An extended strand and a helical face ask different things of an antibody: the first offers backbone groups that need precisely placed hydrogen-bond partners, the second a mix of greasy and charged side chains. This site, on an Asp23/Gls24 family envelope stress response protein from Actinomycetota, presented both at once. The structures and binding effects described here are plausible, but all were computed and none measured.

Target sequence: MSEQIEIDGTTLSPAVLEKIVSVAATGIDGVSALGGAGIAGLVQKAGRHEIDVALDESGGIVVTIHIQVTYGRPIRDIAADVRCAVSDAITGQVGRPVSAVDIFVDAISFDE

Starting antibody Fv: VH: QVQLVQSGAELKKPGSSVKVSCKASGYTFTNYAYNWVKQAPGQGLEWIGRINAYSGTTHYNQDFKDKATLTVDKSTNTAYMELSSLRSEDTAVYYCAREEDFGLDDWGQGTLVTVSS VL: DIQMTQSPSTLSASVGDRVTITCKASENIYVLVSWYQQKPGKAPKLLIYGADTLQTGVPSRFSGSGSGTDFTLTISSLQPDDFATYYCGQRNGLSATFGQGTKVEVK

A model of the two together, with the target as the first chain:
């Protein structure tokens, strides 16, 4: 995977884009963490493969994100909100279209 | 070594124009956008605009869209800013700066433009 | 247009002090804030980008934090070289804006 994304004469590291995605996703009601907790509450190492940002062949941005959700709200509603928030954040701040936001729900949290 | 070297100081009369150059070296010129920033004497930083060195696409601060014109010359790795219809309030140091990761990571040394009767 | 408001405008401090400068954006800019240091007669120097990423060659006593609208630059232990004016800046898809600056001066 390329460590840099070139956008109209601006070279972007994936790290900045990943931070934007992280802020957008974790701001959604029902998202408790990025990534997943292992069995018995073990926490996966943060920041590693929890968010992947790439360009497709048309130059659109493709986001893959792993989230942990709090029990309560329907998961599909949480995912829809995350998808909109991530897409809006990238489009507004980077000015490049978002082709996909692929969301994986890795864990459900029952303790508030 | 990454460098941006600007043209020298200018003394201009009101109503004239000036073109400030900003020559890049040490990296691939067309991979970056170049921003221009005004700093009037004793004042803070004011963004003028940016230009994409590959496409030539520009974005301007509304306050400067009738004052400044940004261009690039890919063959000489140089960004330019032209200020028109100079007035005394245009007296300032003008910086060019390279943009990476939404930060201005390399700055020219500045060009003093003085406008006096 | 996004407004960037820094506080304080002027800060008196001694070597060894912990210095905190804040910057508030008029709308959500996620993490797209940068911090710059400028000394008299010199060009600004990038210290931090992406809210919290230290630029290469910048001492580790500098750190940044925040997201959304509220951002902070911290100097953990002020050194003589750190007396300067500091600016926050943001850049989104169309524009860039700087805060008005914070002068850090000798107490």
């Amino acid at each position: 995977m390329s460590e840099q994304i070139e956008i109209d004469g601006t070279t972007l590291s994936p790290a900045v884009l990943e931070k934007i995605v992280s802020v957008a996703a974790t701001g959604i009601d029902g998202v408790s963490a990025l990534g997943g907790a292992g069995i018995a509450g073990l926490v996966q190492k943060a920041g590693r493969h929890e968010i992947d940002v790439a360009l497709d062949e048309s130059g659109g941005i493709v986001v893959t994100i792993h989230i942990q959700v709090t029990y309560g709200r329907p998961i599909r509603d949480i995912a829809a909100d995350v998808r909109c928030a991530v897409s809006d954040a990238i489009t507004g701040q980077v000015g490049r279209p978002v082709s996909a936001v692929d969301i994986f729900v890795d864990a459900i949290s029952f303790d508030e | 070594q990454v460098q941006l070297v600007q043209s020298g100081a200018e003394l201009k009369k009101p109503g004239s124009s000036v073109k400030v150059s900003c020559k890049a070296s040490g990296y691939t010129f067309t991979n970056y956008a170049y921003n221009w920033v005004k700093q009037a004497p004793g004042q803070g930083l004011e963004w003028i605009g940016r230009i994409n060195a590959y496409s030539g696409t520009t974005h301007y601060n509304q306050d400067f869209k009738d004052k400044a014109t940004l261009t690039v010359d890919k063959s000489t790795n140089t960004a330019y800013m032209e200020l028109s219809s100079l007035r005394s309030e245009d007296t300032a140091v003008y910086y060019c700066a390279r943009e990476e990761d939404f930060g201005l990571d390399d700055w020219g040394q500045g060009t003093l433009v003085t406008v006096s009767s | 247009d996004i407004q960037m408001t820094q506080s304080p405008s002027t800060l008196s401090a001694s070597v060894g002090d912990r210095v905190t400068i804040t910057c508030k954006a008029s709308e959500n800019i996620y993490v797209l804030v940068s911090w710059y240091q400028q000394k008299p007669g010199k060009a600004p120097k990038l210290l931090i980008y992406g809210a919290d990423t230290l630029q290469t060659g910048v001492p580790s006593r500098f750190s940044g934090s925040g997201s959304g609208t509220d951002f902070t630059l911290t100097i953990s232990s002020l050194q003589p070289d750190d007396f300067a004016t500091y600016y926050c800046g943001q850049r989104n898809g169309l524009s860039a804006t700087f805060g008005q600056g914070t002068k850090v001066e000798v107490k």

Numbering is sequential along each chain. Antibody residues are marked heavy-chain or light-chain, and unmarked residues belong to the target. Each round was compared with the reference, the best design up to that point.

## Round 1: Light-chain 50 and 92

Light-chain G50->D replaced a glycine whose backbone hydrogen-bonded to K19, and light-chain N92->T changed a residue that grazed G92 and Q93. The pair was predicted to be strongly deleterious and was dropped. No reliable complex emerged. Aspartate might seem a natural partner for lysine, but it may have crowded a site already served by light-chain D52.

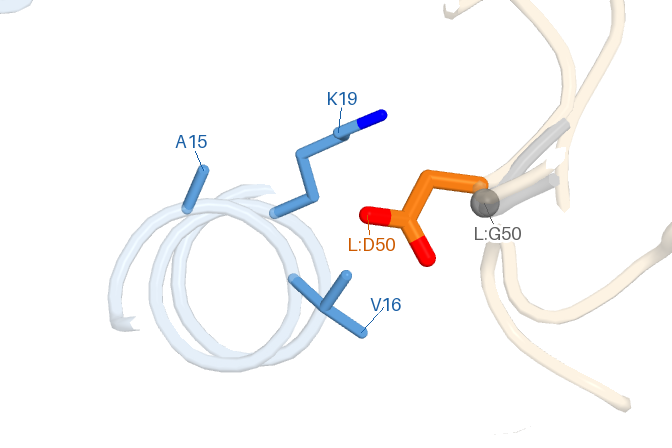
Light-chain G50->D, overlaid on the reference pose near V16 and K19, with the old side chain gray, the new one orange and target residues blue. Each close-up shows one of several predicted models, with close polar atoms joined by dashes; a bond that most other predictions lack is treated as absent in the text.

## Round 2: Heavy-chain 31 and 100, light-chain 30

Heavy-chain N31->G altered a residue whose backbone bonded to T11, and heavy-chain E100->G one that brushed Q4 and T11. Light-chain Y30->F took the hydroxyl from a ring lying against I20, V23, A24, A89 and Q93. A far weaker binder was expected, so the reference stood. The complex could not be modelled with confidence; glycine in CDR-H3 may have loosened that loop.

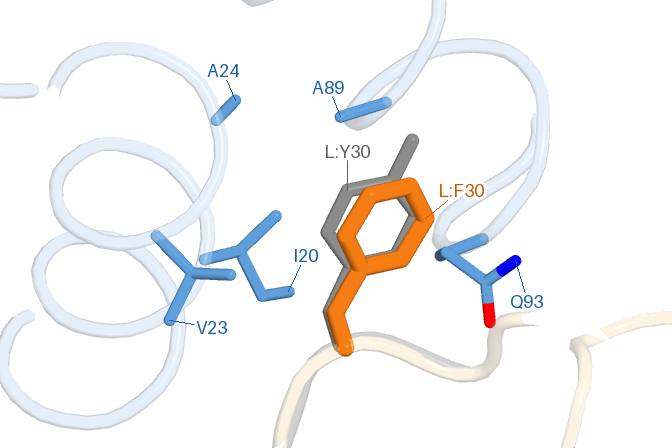
Light-chain Y30->F, overlaid on the reference pose among I20, V23, A24, A89 and Q93.

## Round 3: Heavy-chain 101 and light-chain 49

Heavy-chain D101->W replaced a residue that hydrogen-bonded to T11 and S13 and packed against L12, S13 and V16. Light-chain Y49->P removed a framework ring resting on V16. These swaps were predicted to impair binding severely and were discarded. The binding mode became uncertain. Tryptophan may have overfilled a polar niche, and proline could have distorted the framework strand.

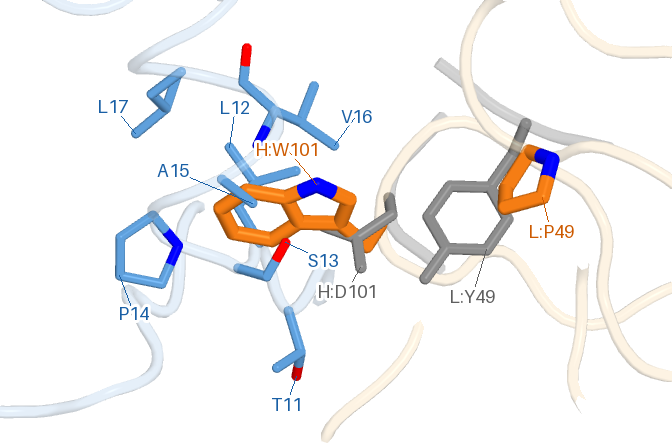
Heavy-chain D101->W and light-chain Y49->P, overlaid on the reference pose along T11 to L17.

## Round 4: Heavy-chain 31 and 55

Heavy-chain N31->G, at the backbone contact with T11, was paired with heavy-chain S55->K, where serine had no lasting target contact. The combination was predicted to be beneficial and became the reference.

The glycine merely skimmed G9, and the lysine found no steady partner. Elsewhere, heavy-chain A33 settled against G9 and heavy-chain R50 packed on D8 and bonded to its backbone, while heavy-chain F102 left V94. The gain may have come from a reseating on the D8–G9 loop, though neither swap could be credited alone.

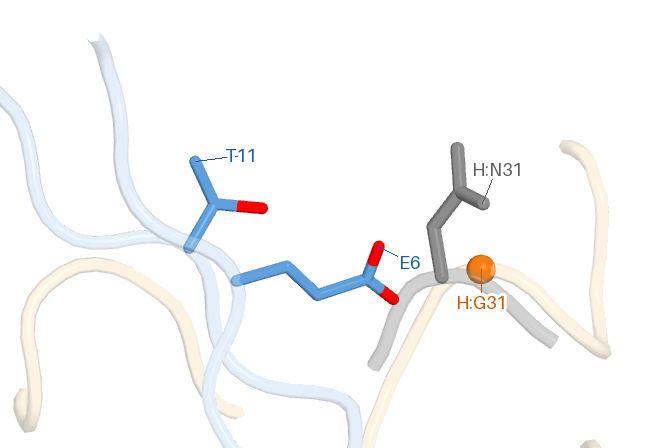
Heavy-chain N31->G beside E6 and T11.

## Round 5: Heavy-chain 102 and light-chain 50

Heavy-chain F102->L exchanged a ring packed on T10 and L12, while light-chain G50->Q added a side chain at the backbone bond to K19. Together they were expected to hurt badly, and neither was kept. Glutamine still bonded to K19, but leucine reached only L12. Heavy-chain A33 lost its hold on G9 and heavy-chain R50 its packing on D8, suggesting a looser grip on the loop.

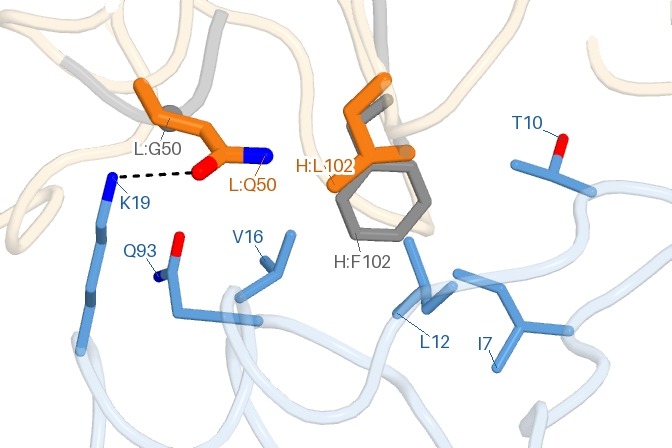
Heavy-chain F102->L and light-chain G50->Q with T10, L12, V16 and K19.

## Round 6: Heavy-chain 52 and 100, light-chain 32

Heavy-chain N52->K replaced an amide hydrogen-bonded to D8, heavy-chain E100->S a residue lightly touching T10 and T11, and light-chain L32->K a leucine packed on I20 and Q93. The trio was predicted to be highly deleterious and was set aside. It yielded no dependable pose. Burying a charge against I20 was one possible cost, and lysine may have been too long to copy asparagine's bonds.

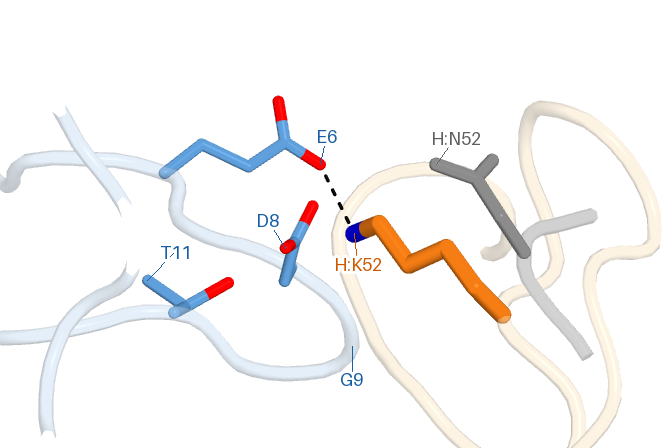
Heavy-chain N52->K near E6, D8, G9 and T11.

## Round 7: Light-chain 30

Light-chain Y30->R was the only swap, replacing the ring that covered I20, V23, A24, A89 and Q93. It was predicted to impair binding sharply, and tyrosine stayed. With no trustworthy pose, the likely explanation was that a flexible, charged side chain made a poor cover for this largely nonpolar patch.

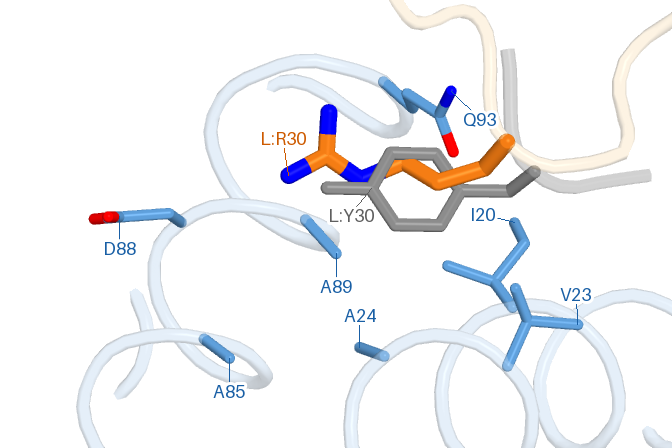
Light-chain Y30->R with I20, V23, A24, D88, A89 and Q93.

## Round 8: Heavy-chain 31 and 52, light-chain 30

Heavy-chain G31->L added bulk where glycine skimmed G9, heavy-chain N52->D changed the partner of D8, and light-chain Y30->E replaced the ring on the helical patch. This variant was expected to be a much weaker binder and went no further. Its placement was unresolved. Aspartate could have repelled D8, and glutamate, like arginine, probably suited the nonpolar patch poorly.

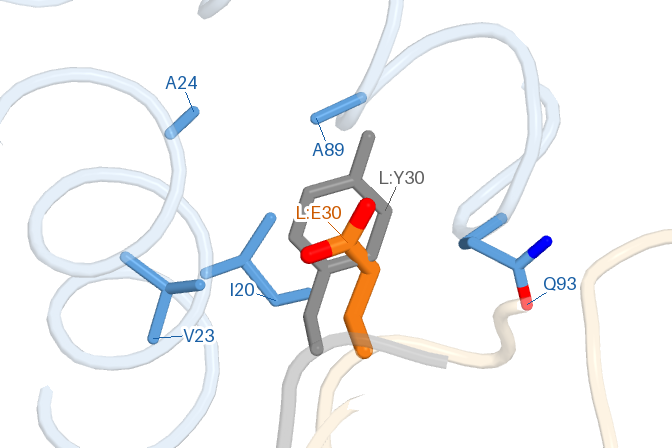
Light-chain Y30->E with I20, V23, A24, A89 and Q93.

## Round 9: Light-chain 93

Light-chain G93->Y put a ring on a residue that had met Q93 only through a backbone-to-backbone hydrogen bond. The swap was predicted to improve binding and entered the reference. The bond survived, and tyrosine now lay across G92, Q93, V94 and G95, although heavy-chain R50 stopped packing on D8. Target glycines leave the backbone exposed, which probably gave the flat ring a surface to rest on.

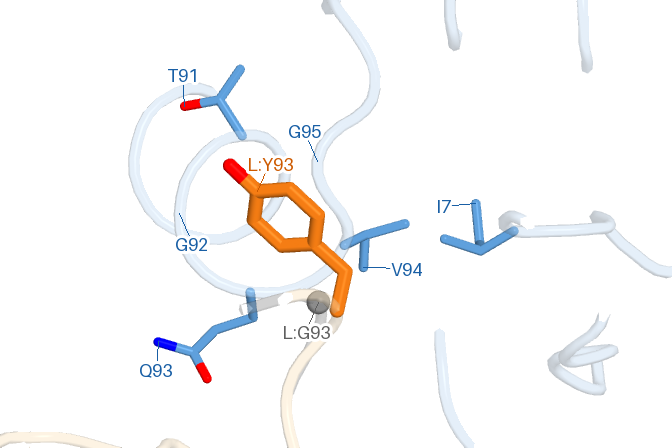
Light-chain G93->Y beside the stretch from T91 to G95.

## Round 10: Heavy-chain 33 and 101, light-chain 53

Heavy-chain A33->P changed a residue that packed on G9 and bonded to its backbone. Heavy-chain D101->S shortened one that bonded to T11 and S13 and packed on S13 and V16. Light-chain T53->S trimmed a hydrogen-bond partner of K19. The set was expected to help, and all three were carried forward.

Proline, which has no backbone NH, gave up the G9 bond and packed on T10. Heavy-chain S101 kept the bonds to the T11 and S13 backbone, and light-chain S53 still held K19. Heavy-chain G31 and Y32 gained contacts with T11, and heavy-chain Y54 with D8, while heavy-chain R50 and N52 lost polar links to D8. A closer fit along the strand may have outweighed those losses.

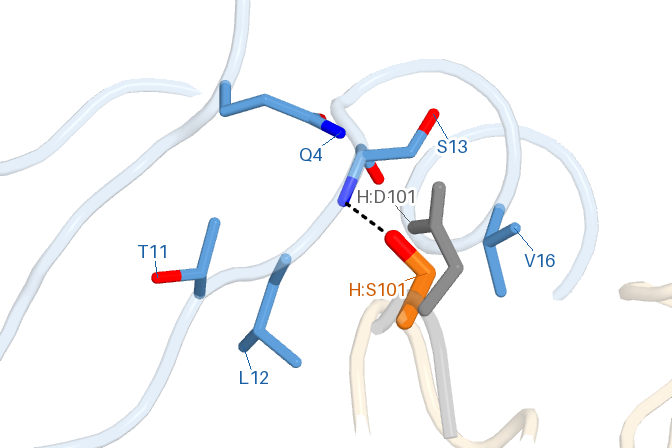
Heavy-chain D101->S with Q4, T11, L12, S13 and V16.

## Round 11: Heavy-chain 54 and 101

Heavy-chain Y54->G removed a ring lying on D8 and G9, and heavy-chain S101->T added a methyl to the residue bonded to T11 and S13. The prediction was a large impairment of binding, leaving the reference unchanged. Glycine made no steady contact, and threonine kept the T11 bond but lost S13. Heavy-chain G31 and Y32 also lost their contacts with T11. New packing on G9 and T10 apparently could not compensate.

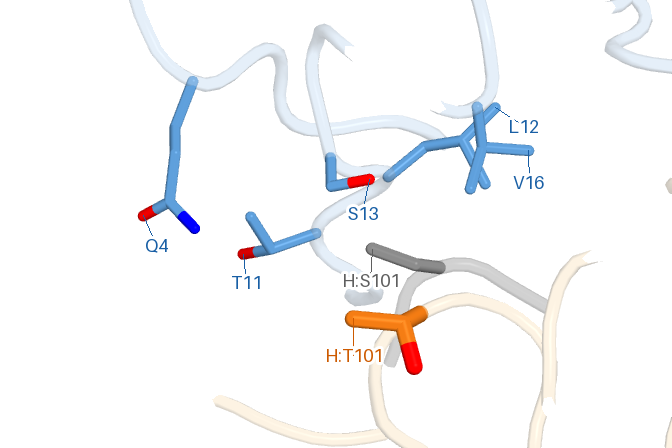
Heavy-chain S101->T with Q4, T11, L12, S13 and V16.

## Round 12: Heavy-chain 54

Heavy-chain Y54->F removed just the hydroxyl from the ring on D8 and G9. The swap was predicted to be neutral, and the reference kept tyrosine. Phenylalanine packed on the same residues, suggesting that the hydroxyl contributed little.

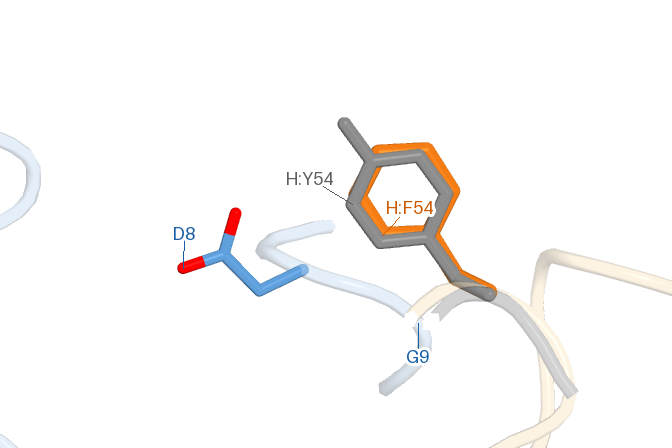
Heavy-chain Y54->F beside D8 and G9.

## Round 13: Heavy-chain 102 and light-chain 31

Heavy-chain F102->L replaced the ring now touching L12 and V94, and light-chain V31->R a valine packed on K19. Both were abandoned, as the pair was expected to hurt greatly. No convincing complex formed in the model. Arginine may have repelled K19, and leucine may have underfilled the ring's space.

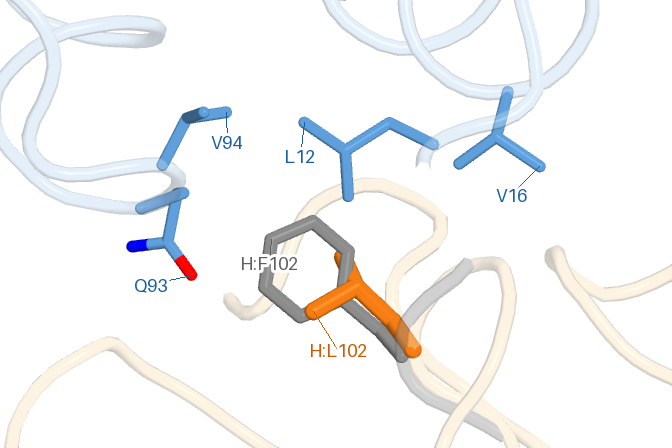
Heavy-chain F102->L, overlaid on the reference pose near L12, V16, Q93 and V94.

## Round 14: Heavy-chain 32, light-chain 30 and 93

Heavy-chain Y32->E replaced a residue that packed on T11 and bonded to the G9 backbone. Light-chain Y30->F and Y93->F stripped the hydroxyls from the rings on the helical patch and on G92 to G95. A weaker binder was expected, and the variant was not adopted.

Both phenylalanines preserved their contacts, whereas glutamate only brushed G9. Heavy-chain G31 lost its T11 bond, although heavy-chain R50 and N52 regained polar links to D8. This pointed to the heavy-chain swap, without clearing the other two.

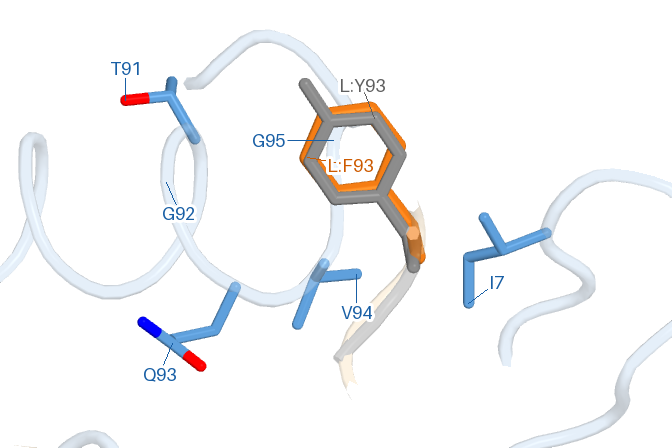
Light-chain Y93->F beside the stretch from T91 to G95.

## Round 15: Heavy-chain 52, 101 and 102

Heavy-chain N52->A removed an amide bonded to the D8 backbone, heavy-chain S101->T altered the partner of T11 and S13, and heavy-chain F102->L replaced the ring on L12 and V94. Predicted to be severely deleterious, the set was rejected. No pose was well supported, perhaps because the loop and strand lost their anchors together.

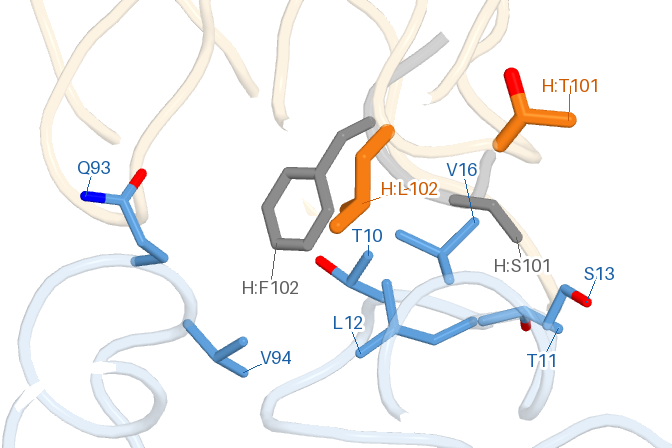
Heavy-chain F102->L and S101->T with T10 to S13, V16 and V94.

## Round 16: Heavy-chain 101, light-chain 30 and 53

Heavy-chain S101->W and light-chain S53->W enlarged serines bonded to T11 and S13 and to K19, respectively. Light-chain Y30->L replaced the ring on the helical patch. The swaps were predicted to impair binding heavily and were not retained. The model gave no firm arrangement; the tryptophans were plausibly too large for these polar sites.

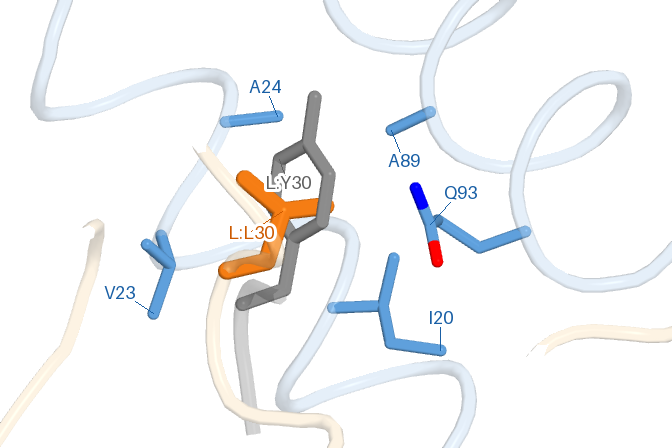
Light-chain Y30->L with I20, V23, A24, A89 and Q93.

## What the site asked for

The best design came from round 10 and was expected to be a far stronger binder than the start, with a confidently modelled interface. It carried heavy-chain N31->G, A33->P, S55->K and D101->S, and light-chain T53->S and G93->Y.

Final design: VH: QVQLVQSGAELKKPGSSVKVSCKASGYTFTGYPYNWVKQAPGQGLEWIGRINAYKGTTHYNQDFKDKATLTVDKSTNTAYMELSSLRSEDTAVYYCAREESFGLDDWGQGTLVTVSS VL: DIQMTQSPSTLSASVGDRVTITCKASENIYVLVSWYQQKPGKAPKLLIYGADSLQTGVPSRFSGSGSGTDFTLTISSLQPDDFATYYCGQRNYLSATFGQGTKVEVK

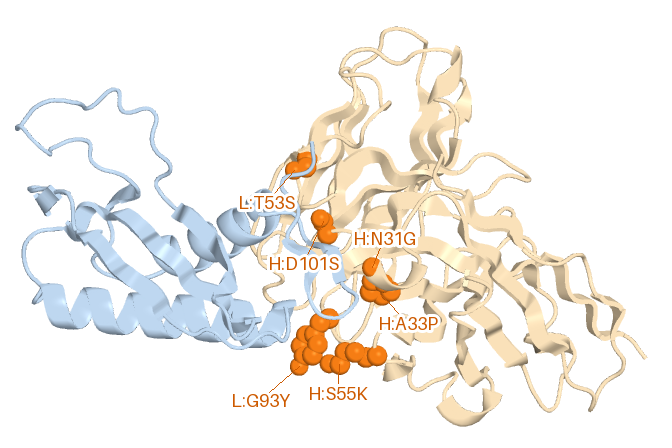
The whole final complex, with the target pale blue, the antibody pale orange and side chains that differ from the start as orange spheres.

Along D8 to S13, the predictions favored backbone hydrogen bonds from heavy-chain G31, Y32, N52 and a compact S101. Aromatic packing accompanied them: heavy-chain Y32 on T11, F102 on L12 and V94, and either tyrosine or phenylalanine at heavy-chain 54 on D8 and G9.

On the helical face they favored rings at light-chain 30 and 93, with the clearest evidence coming from single swaps, and nonpolar support from light-chain V31, L32 and Y49. K19 was held by the backbone of light-chain G50, a salt bridge from light-chain D52 and the small hydroxyl side chain of light-chain S53.

The predictions argued against charge at light-chain 30. Less certainly, because these swaps came in groups, they disfavored charge at light-chain 31 and 32 or heavy-chain 32, bulk at heavy-chain 101 or light-chain 50 and 53, and loss of heavy-chain N52 or the rings at heavy-chain 54 and 102.